Student: The target is the protein component of ribonuclease P, the enzyme that trims the leading end of precursor tRNAs, here from a Candidatus Paracaedibacteraceae bacterium. The binder is an antibody Fv, with a heavy chain and a light chain, each numbered straight through from its first residue.
Target sequence: MLRRLTKRKEFIKVAQDGVYCPAATLIVQLLIPCSIEETTGIGFTASRRVGNAVRRNRAKRRLREIVRLILPELAIPNCDIVIIAKAATVDAPFENLKRDFAYALRKCMKEATK
Starting antibody, heavy chain then light chain: VH: QVQLVQSGAEVKKPGSSVKVSCKASGGNISYLTISWVRQAPGQGLEWMGWIIRLLEMKNYAQKFQGRVIITADESSNTAYMELNSLKSEDTAVYYCAKAPGYKDGASGRGFGGAFDIWGQGTMVTVSS VL: DIVLTQTPLSLPVSLGDQASISCRSSQSLLQSNGNTNLHWYLQKPGQSPKLLIYKVSNRFSGVPDRFSGSGSGTDFTLKISRVEAEDLGVYFCSQWLSSNTGTFGAGTKLELK

Backbone model:
């Protein structure tokens, strides 16, 4: 069961203590071990650089769909994951979002497990 | 619910190669962690290697490094294990197996050697 | 290169008996994070192995509570409180101290007297 990050302190901890891996249409931050318990946490952020509230909500919705499709089947260490939207997240082809998530996650995992 | 179906039995001569397939259904092969494990007649189990296609990650057991190639093809939803320079001691049943994911009830503790779904096995016989 | 030694190699039982199977590791399986990747499988004749217990003591989904695992360090035990006919077969322990490679025990055959 995946946990949702909702509190500011959870996002700050991942940003401060985790690894950071940008891609063209999104950014992944990853913290191993997860901050609270043996349950992977997932969070989504979109700043004003993404656009207005409608565009930020669209970006987050698209990122949630990618995670819903990919993450439940993975067998990776329990971790906290934050996916940061970029302006490109709003309108990029969905396949590009999936490719970029896979790339950024791979880079984060390699860095976090050195 | 994921199922893994393997290709049929093979008889090979020493020095040749074999490529065993493992087709997934009920899941996407690219998202699974697929391991290959073999069992010689009357013997125990021996891990050979694993792949996570989505993350472009793979690893091979030292014993098989240089002889084994593990791949996965997204379009056919199939993983493959190729073993080269076959010897008689390579006669075994070859299994593909997946690690449990977050949805399978086990914690996502990464690739730790637990395998919840196994293929039916492929007998490979190497004889002259 | 970690050797898992299972005892006994053959365990004759009557239905309803308690059964106990030992797995001993050539070195400690305790990791620095407190985890121990020691797992148990059952392989019935003509079938693939099935996961029973993961990480020493956790029953996998659908495994009856008559199965329990225990142990630490180098010594581990699988117990079956009341053996049923469906429990017959070969039991394997496995370990993954590091992410690079794992090993299996040679197996314990649980069979009727």
């Amino acid at each position: 069961m995946l946990r949702r990050l909702t509190k500011r302190k959870e996002f700050i901890k991942v940003a401060q203590d985790g690894v950071y891996c940008p891609a063209a249409t999104l950014i992944v931050q990853l913290l191993i071990p997860c901050s609270i318990e043996e349950t992977t946490g997932i969070g989504f952020t979109a700043s004003r650089r993404v656009g207005n509230a409608v565009r930020r909500n669209r970006a987050k919705r698209r990122l949630r769909e990618i995670v819903r499709l990919i993450l439940p089947e993975l067998a990776i260490p329990n971790c906290d994951i934050v996916i940061i939207a970029k302006a490109a997240t709003v309108d990029a082809p969905f396949e590009n979002l999936k490719r970029d998530f896979a790339y950024a996650l791979r880079k984060c995992m390699k860095e976090a497990t050195k | 619910q994921v199922q893994l179906v393997q290709s049929g039995a093979e008889v090979k001569k020493p020095g040749s190669s074999v490529k065993v397939s493992c087709k997934a259904s009920g899941g996407n092969i690219s998202y699974l962690t697929i391991s290959w494990v073999r069992q010689a007649p009357g013997q125990g189990l021996e891990w050979m290697g694993w792949i996570i296609r989505l993350l472009e990650m793979k690893n091979y057991a030292q014993k098989f490094q240089g002889r084994v190639i593990i791949t996965a093809d997204e379009s056919s939803n199939t993983a493959y294990m190729e073993l080269n320079s076959l010897k008689s001691e390579d006669t075994a049943v070859y299994y593909c197996a997946k690690a449990p994911g977050y949805k399978d009830g086990a914690s996502g503790r990464g690739f730790g050697g637990a395998f919840d779904i196994w293929g039916q096995g492929t007998m490979v016989t190497v004889s002259s | 290169d970690i050797v898992l030694t299972q005892t006994p190699l053959s365990l004759p039982v009557s239905l309803g008996d308690q059964a106990s199977i030992s797995c001993r590791s050539s070195q400690s399986l305790l990791q620095s994070n407190g985890n121990t990747n020691l797992h148990w499988y059952l392989q019935k004749p003509g079938q693939s192995p099935k996961l029973l217990i993961y990480k020493v003591s956790n029953r996998f989904s659908g495994v009856p509570d008559r199965f329990s695992g225990s142990g630490s360090g180098t010594d581990f035990t699988l117990k079956i409180s009341r053996v049923e006919a469906e429990d017959l077969g070969v039991y394997f322990c496995s370990q993954w101290l590091s992410s690079n490679t794992g090993t299996f025990g040679a197996g314990t055959k649980l069979e009727l007297k």
What does the site look like, and how far can I trust what is said about it?

Tutor: The site is mixed. Target L69, I70, L71, L74, A75, I76 and P77 offer a greasy surface, and the helix residues A102, L105 and M109 add to it. Charges sit among them: E38 and E73 are acidic, while K98, R106 and K110 are basic. The strand residues M1, L2 and T40 lie at the site too. The starting antibody meets it mainly through its heavy-chain CDR loops. As for trust, the structures are models, and each verdict on binding rests on a computed estimate of the interface, not on an experiment.

Student: The first round pairs two heavy-chain mutations, Y31->L in CDR-H1 and E56->W in CDR-H2. What happens?

Tutor: The pair is predicted to rank lower, so the starting design stays the incumbent. Y31 packs against target I70 and E73; L31 keeps both and adds L74. At 56, both E and W pack on target R106. Perhaps replacing an acid beside a basic arginine costs a favorable charge pairing, but the two mutations came together and the contacts don't settle which one hurts.

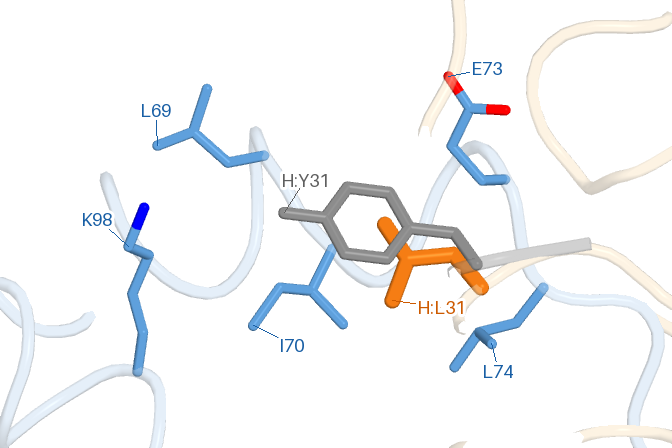
Heavy-chain Y31->L near target L69, I70, E73, L74 and K98, with the old side chain gray, the new one orange and the target's residues blue. Here and below, any dashes link polar atoms that lie close in one sampled model; the text follows the consensus of the predictions, so the two can differ.

Student: Next, Y31->F in CDR-H1 comes with M57->E in CDR-H2 and G108->D in CDR-H3, all heavy-chain. Does that work out?

Tutor: It is expected to be a weaker binder than the incumbent, which stays. F31 holds I70 and E73 and also reaches target L69, so that position loses no packing. M57 only grazes target K110, and E57 has no lasting contact. G108 pairs backbone to backbone with target N78; D108 gives that up and sits near target E38, another acid. Repulsion between the two acids may contribute, though three mutations at once leave the blame shared.

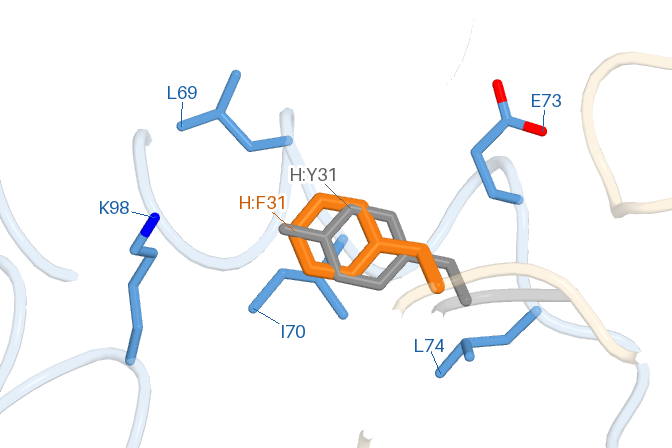
Heavy-chain Y31->F near target L69, I70, E73, L74 and K98.

Student: What about a single swap between similar residues, I52->L in heavy-chain CDR-H2?

Tutor: This one ranks higher by prediction and becomes the incumbent. I52 has no lasting contact with the target, whereas L52 packs on target L74. Heavy-chain Y102 now packs on L74 as well. Leucine is no greasier or larger than isoleucine in any way that matters here, so its different shape is the likelier reason it reaches L74.

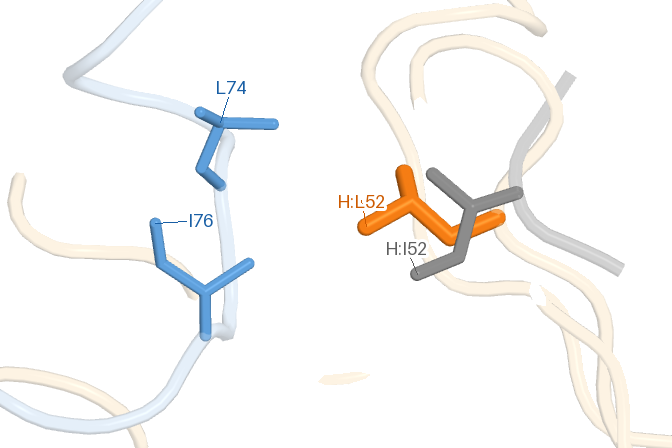
Heavy-chain I52->L near target L74 and I76.

Student: With L52 in place, the next round tries heavy-chain L55->F in CDR-H2 and light-chain N33->V in CDR-L1. Where does that land?

Tutor: Far lower in the predicted ranking, and the incumbent holds. L55 packs on target L105 and R106, and light-chain N33 just brushes target E38. With both mutations, the model can't settle on a reliable way to dock, so there are no new contacts to read. A bulkier ring at 55 may not fit, but this round alone can't separate it from the light-chain change.

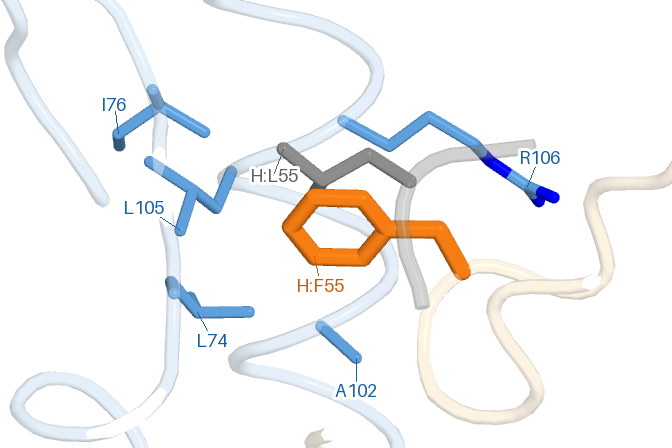
Heavy-chain L55->F near target L74, I76, A102, L105 and R106.

Student: Then G101->F, alone, in heavy-chain CDR-H3. Is an aromatic useful there?

Tutor: It is expected to hurt badly, so the incumbent is unchanged. G101 sits lightly against target P72, E73 and L74. F101 leaves the model without a dependable placement. The probable reason is size: glycine has no side chain, and a large ring may have no room so close to the target.

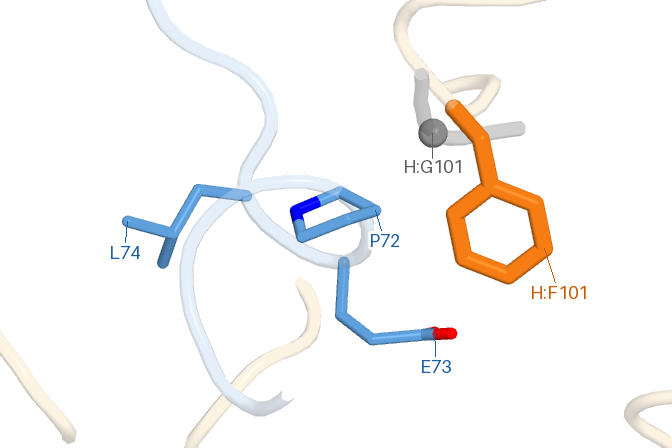
Heavy-chain G101->F near target P72, E73 and L74.

Student: Position 55 comes back, this time as heavy-chain L55->A on its own. Does a smaller side chain do any better?

Tutor: No, it too ranks far lower by prediction, and the incumbent stays. L55 packs on target L105 and R106; with A55, the docking is again too uncertain to give contacts. Alanine is probably too small to fill the space leucine occupies. This isolates position 55 as sensitive, which the earlier paired round could not do.

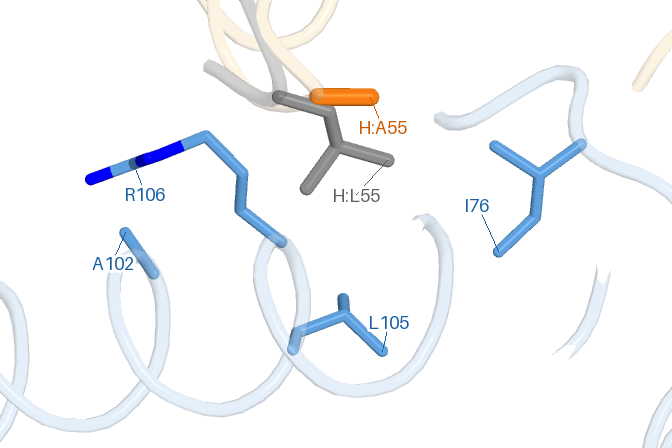
Heavy-chain L55->A, laid onto the earlier design's pose, near target I76, A102, L105 and R106.

Student: The next mutation is tiny: G108->A in heavy-chain CDR-H3.

Tutor: Small as it is, it is expected to make a weaker binder, and the incumbent is kept. The backbone of G108 hydrogen-bonds to target N78, and A108 has no lasting contact. Even one added methyl group may crowd this spot. That reading also fits the earlier round with D108, although other mutations were present there.

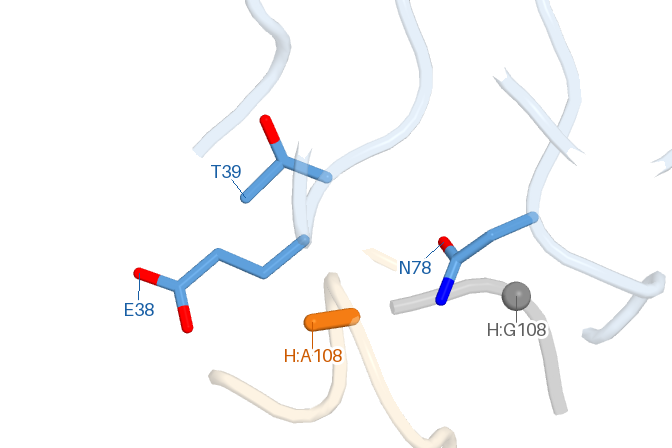
Heavy-chain G108->A, with the old binder laid onto the new pose, near target E38, T39 and N78.

Student: Now three heavy-chain CDR-H3 mutations together: G101->S, G105->L and R109->V. What does the prediction say?

Tutor: They rank far lower together, so nothing is carried forward. S101 packs on target E73, where G101 only skims P72, E73 and L74. G105 lightly meets target M1; L105 of the heavy chain has no lasting contact. R109 grazes A75, I76 and P77, and V109 grazes E38 and N78 instead. The backbone of G110 gains a hydrogen bond to N78, but L32 loses its packing on E73 and Y102 loses its backbone pairing with P72. Those losses may matter, but no single mutation can be blamed.

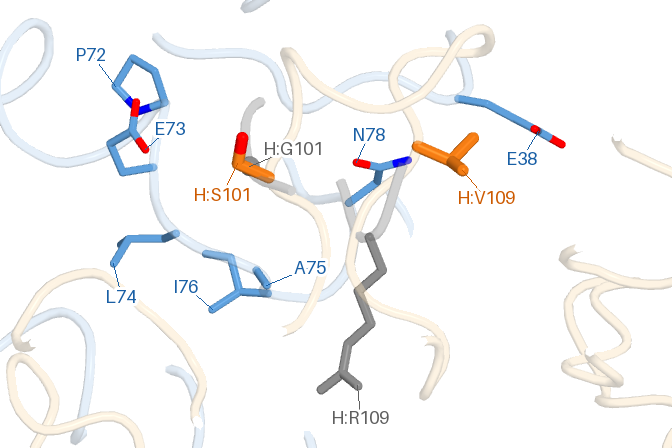
Heavy-chain G101->S and R109->V near target E38, P72, E73, L74, A75, I76 and N78.

Student: Y102 looks like a busy residue. What if Y102->L is made together with D104->H, both in heavy-chain CDR-H3?

Tutor: The pair is expected to help, and it becomes the incumbent. Y102 packs on target L2, T40, L71, P72, L74 and I76, with a hydrogen bond to T40. L102 drops that bond and the packing on P72 and L74, keeps L2, T40, L71 and I76, and adds N78. Its backbone pairing with P72 and L74 survives. Neither D104 nor H104 has a lasting contact, and K103 stops packing on E73. The contacts don't explain the gain, and the credit can't be divided.

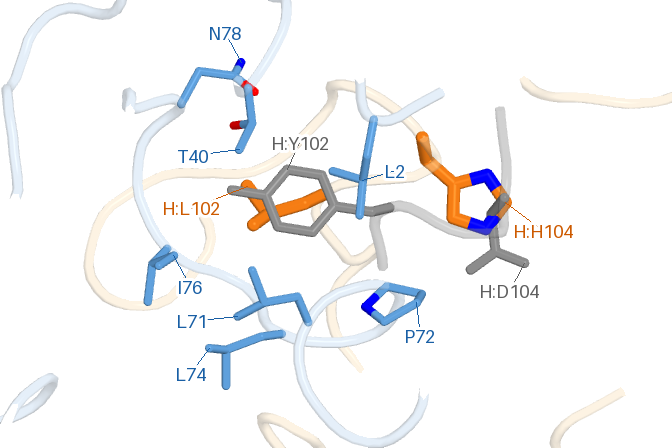
Heavy-chain Y102->L and D104->H near target L2, T40, L71, P72, L74, I76 and N78.

Student: On that new incumbent, S107->G alone in heavy-chain CDR-H3. Better or worse?

Tutor: Neither: it ranks about level by prediction, and the incumbent stays without it. S107 lightly touches target I76, P77 and N78, and G107 lightly touches I76 and N78. With so little contact on either side, a small effect is unsurprising.

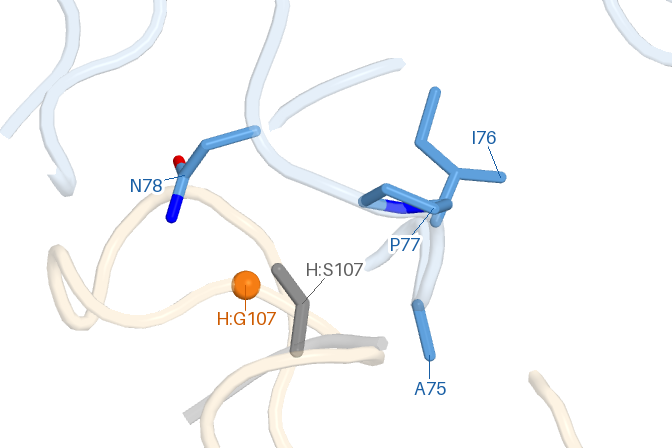
Heavy-chain S107->G near target A75, I76, P77 and N78.

Student: S107->G returns, now with L102->P and A114->L, all in heavy-chain CDR-H3. How does the trio fare?

Tutor: It ranks higher in the predictions, and all three mutations enter the incumbent. L102 packs on L2, T40, L71, I76 and N78 and pairs its backbone with P72 and L74. P102 shifts that backbone pairing to target M1 and L2, and packs on L2, L71, P72 and L74. G107 just touches N78, and position 114 has no lasting contact before or after. Elsewhere, H104 hydrogen-bonds to E73, G108 pairs backbone to backbone with N78, and F111 packs on I76. These added contacts may underlie the gain. S107->G was neutral alone, so it probably isn't the main source, but L102->P and A114->L remain unseparated.

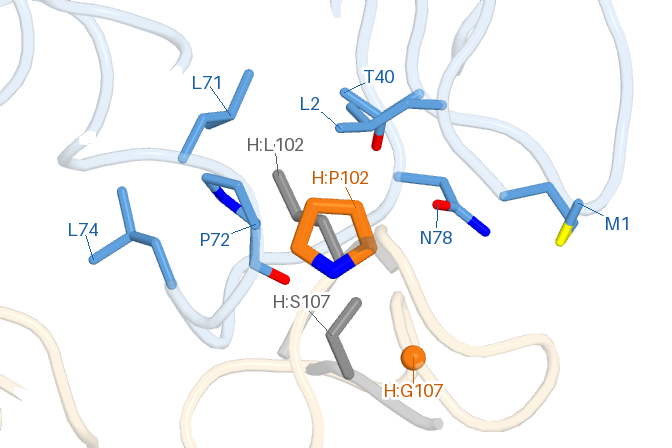
Heavy-chain L102->P and S107->G near target M1, L2, T40, L71, P72, L74 and N78.

Student: Next come P100->G and R109->Y, again in heavy-chain CDR-H3. Does a tyrosine pay off at 109?

Tutor: The round is expected to hurt a great deal, and the incumbent stands. R109 forms a salt bridge with target E38; Y109 packs on I76 and P77 instead. Position 100 skims A75 either way. F111 gains A75, but P102 loses L71 and L74, and K103 loses its backbone pairing with P72. Losing a positive charge opposite an acid is a plausible cost, though P100->G may share the blame.

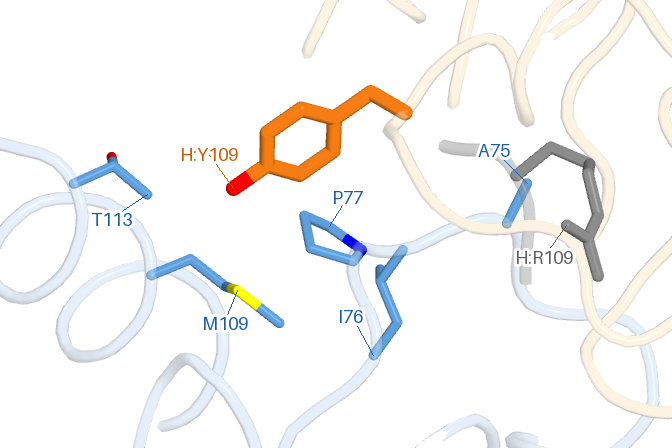
Heavy-chain R109->Y, with the old binder laid onto the new pose, near target A75, I76, P77, M109 and T113.

Student: Another single mutation at 101 follows, G101->I in heavy-chain CDR-H3.

Tutor: By prediction it falls far below the incumbent, which remains. G101 lies lightly along P72, E73, L74 and A75, while I101 packs on E73. Around it, Y31 trades L69 for E73, L32 lets go of E73, and L54 lets go of A102. T33 gains a side-chain hydrogen bond to the backbone of A75, which evidently doesn't compensate. A bulky side chain again seems too large here, as with F101.

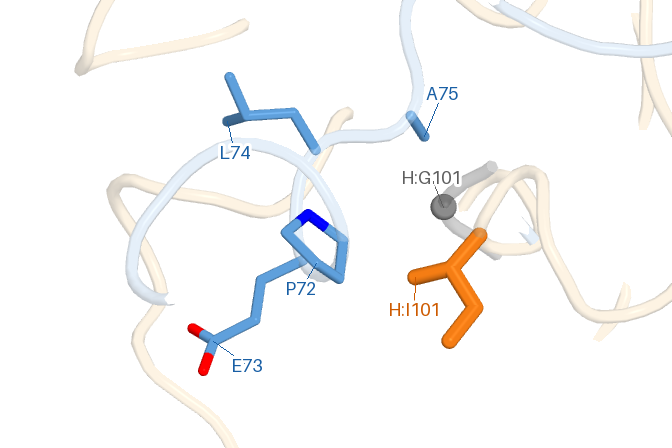
Heavy-chain G101->I near target P72, E73, L74 and A75.

Student: And L52->H in CDR-H2 with G110->S and F111->K in CDR-H3, all heavy-chain?

Tutor: A much weaker binder is expected, so the incumbent is retained. L52 packs on L74; H52 packs on A75 and hydrogen-bonds to its backbone. G110 grazes A75, I76 and P77, whereas S110 packs on P77 and pairs its backbone with A75. F111 packs on I76, P77, M109 and T113, and K111 keeps none of that. Y31 also gives up L69 for L74 and pairs its backbone with A75, R109 pairs its backbone with I76, L32 loses E73, and G108 loses N78. Swapping a large aromatic for a charged chain on a mostly greasy patch is a likely cost, but the mutations aren't separated.

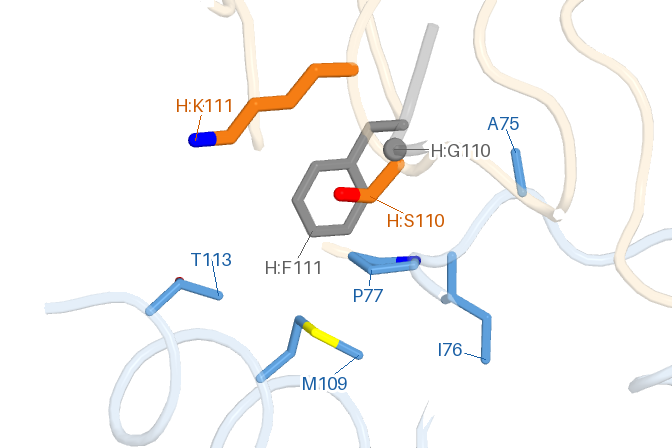
Heavy-chain G110->S and F111->K near target A75, I76, P77, M109 and T113.

Student: So which design comes out on top overall?

Tutor: The one carrying heavy-chain I52->L, Y102->P, D104->H, S107->G and A114->L. It is predicted to rank far higher than the starting antibody, and its modelled interface is a confident one.
Best design, heavy chain then light chain: VH: QVQLVQSGAEVKKPGSSVKVSCKASGGNISYLTISWVRQAPGQGLEWMGWILRLLEMKNYAQKFQGRVIITADESSNTAYMELNSLKSEDTAVYYCAKAPGPKHGAGGRGFGGLFDIWGQGTMVTVSS VL: DIVLTQTPLSLPVSLGDQASISCRSSQSLLQSNGNTNLHWYLQKPGQSPKLLIYKVSNRFSGVPDRFSGSGSGTDFTLKISRVEAEDLGVYFCSQWLSSNTGTFGAGTKLELK

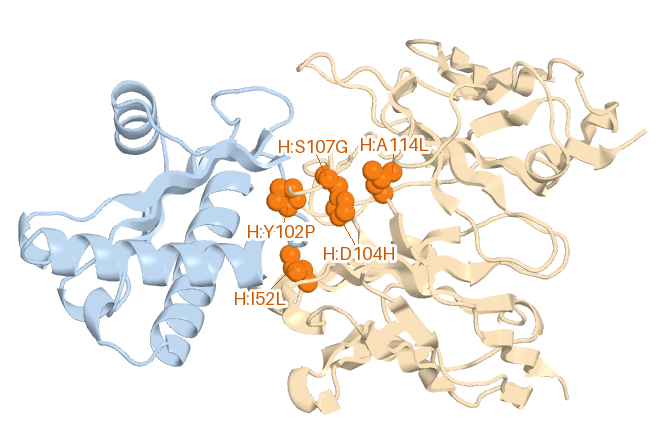
The whole complex, target pale blue and binder pale orange, with side chains that differ from the start shown as orange spheres.

Student: What, then, does this target want from a binder?

Tutor: The predictions favor leucines in heavy-chain CDR-H2: L52 against target L74, and L55 against L105 and R106, where both a larger and a smaller side chain fail, the larger one tested only in a pair. In CDR-H3, they favor keeping G101, since F and I each hurt badly alone, and G108, where even alanine costs something. Position 102 tolerates change: Y, L and P all work, with P in the best design, though its own share of the gain is unproven.

Charge should oppose charge. K103 and K98 form salt bridges with target E73, and R109 and light-chain K55 do so with E38. Both rounds that removed R109 did far worse, always alongside other mutations. E56 faces R106 and is worth keeping, with similar doubt. F111 suits the greasy patch of I76, P77 and M109, so a charged residue there looks unwise. Avoid bulk at the glycines that sit close to the target, and avoid new acids near E38 or E73.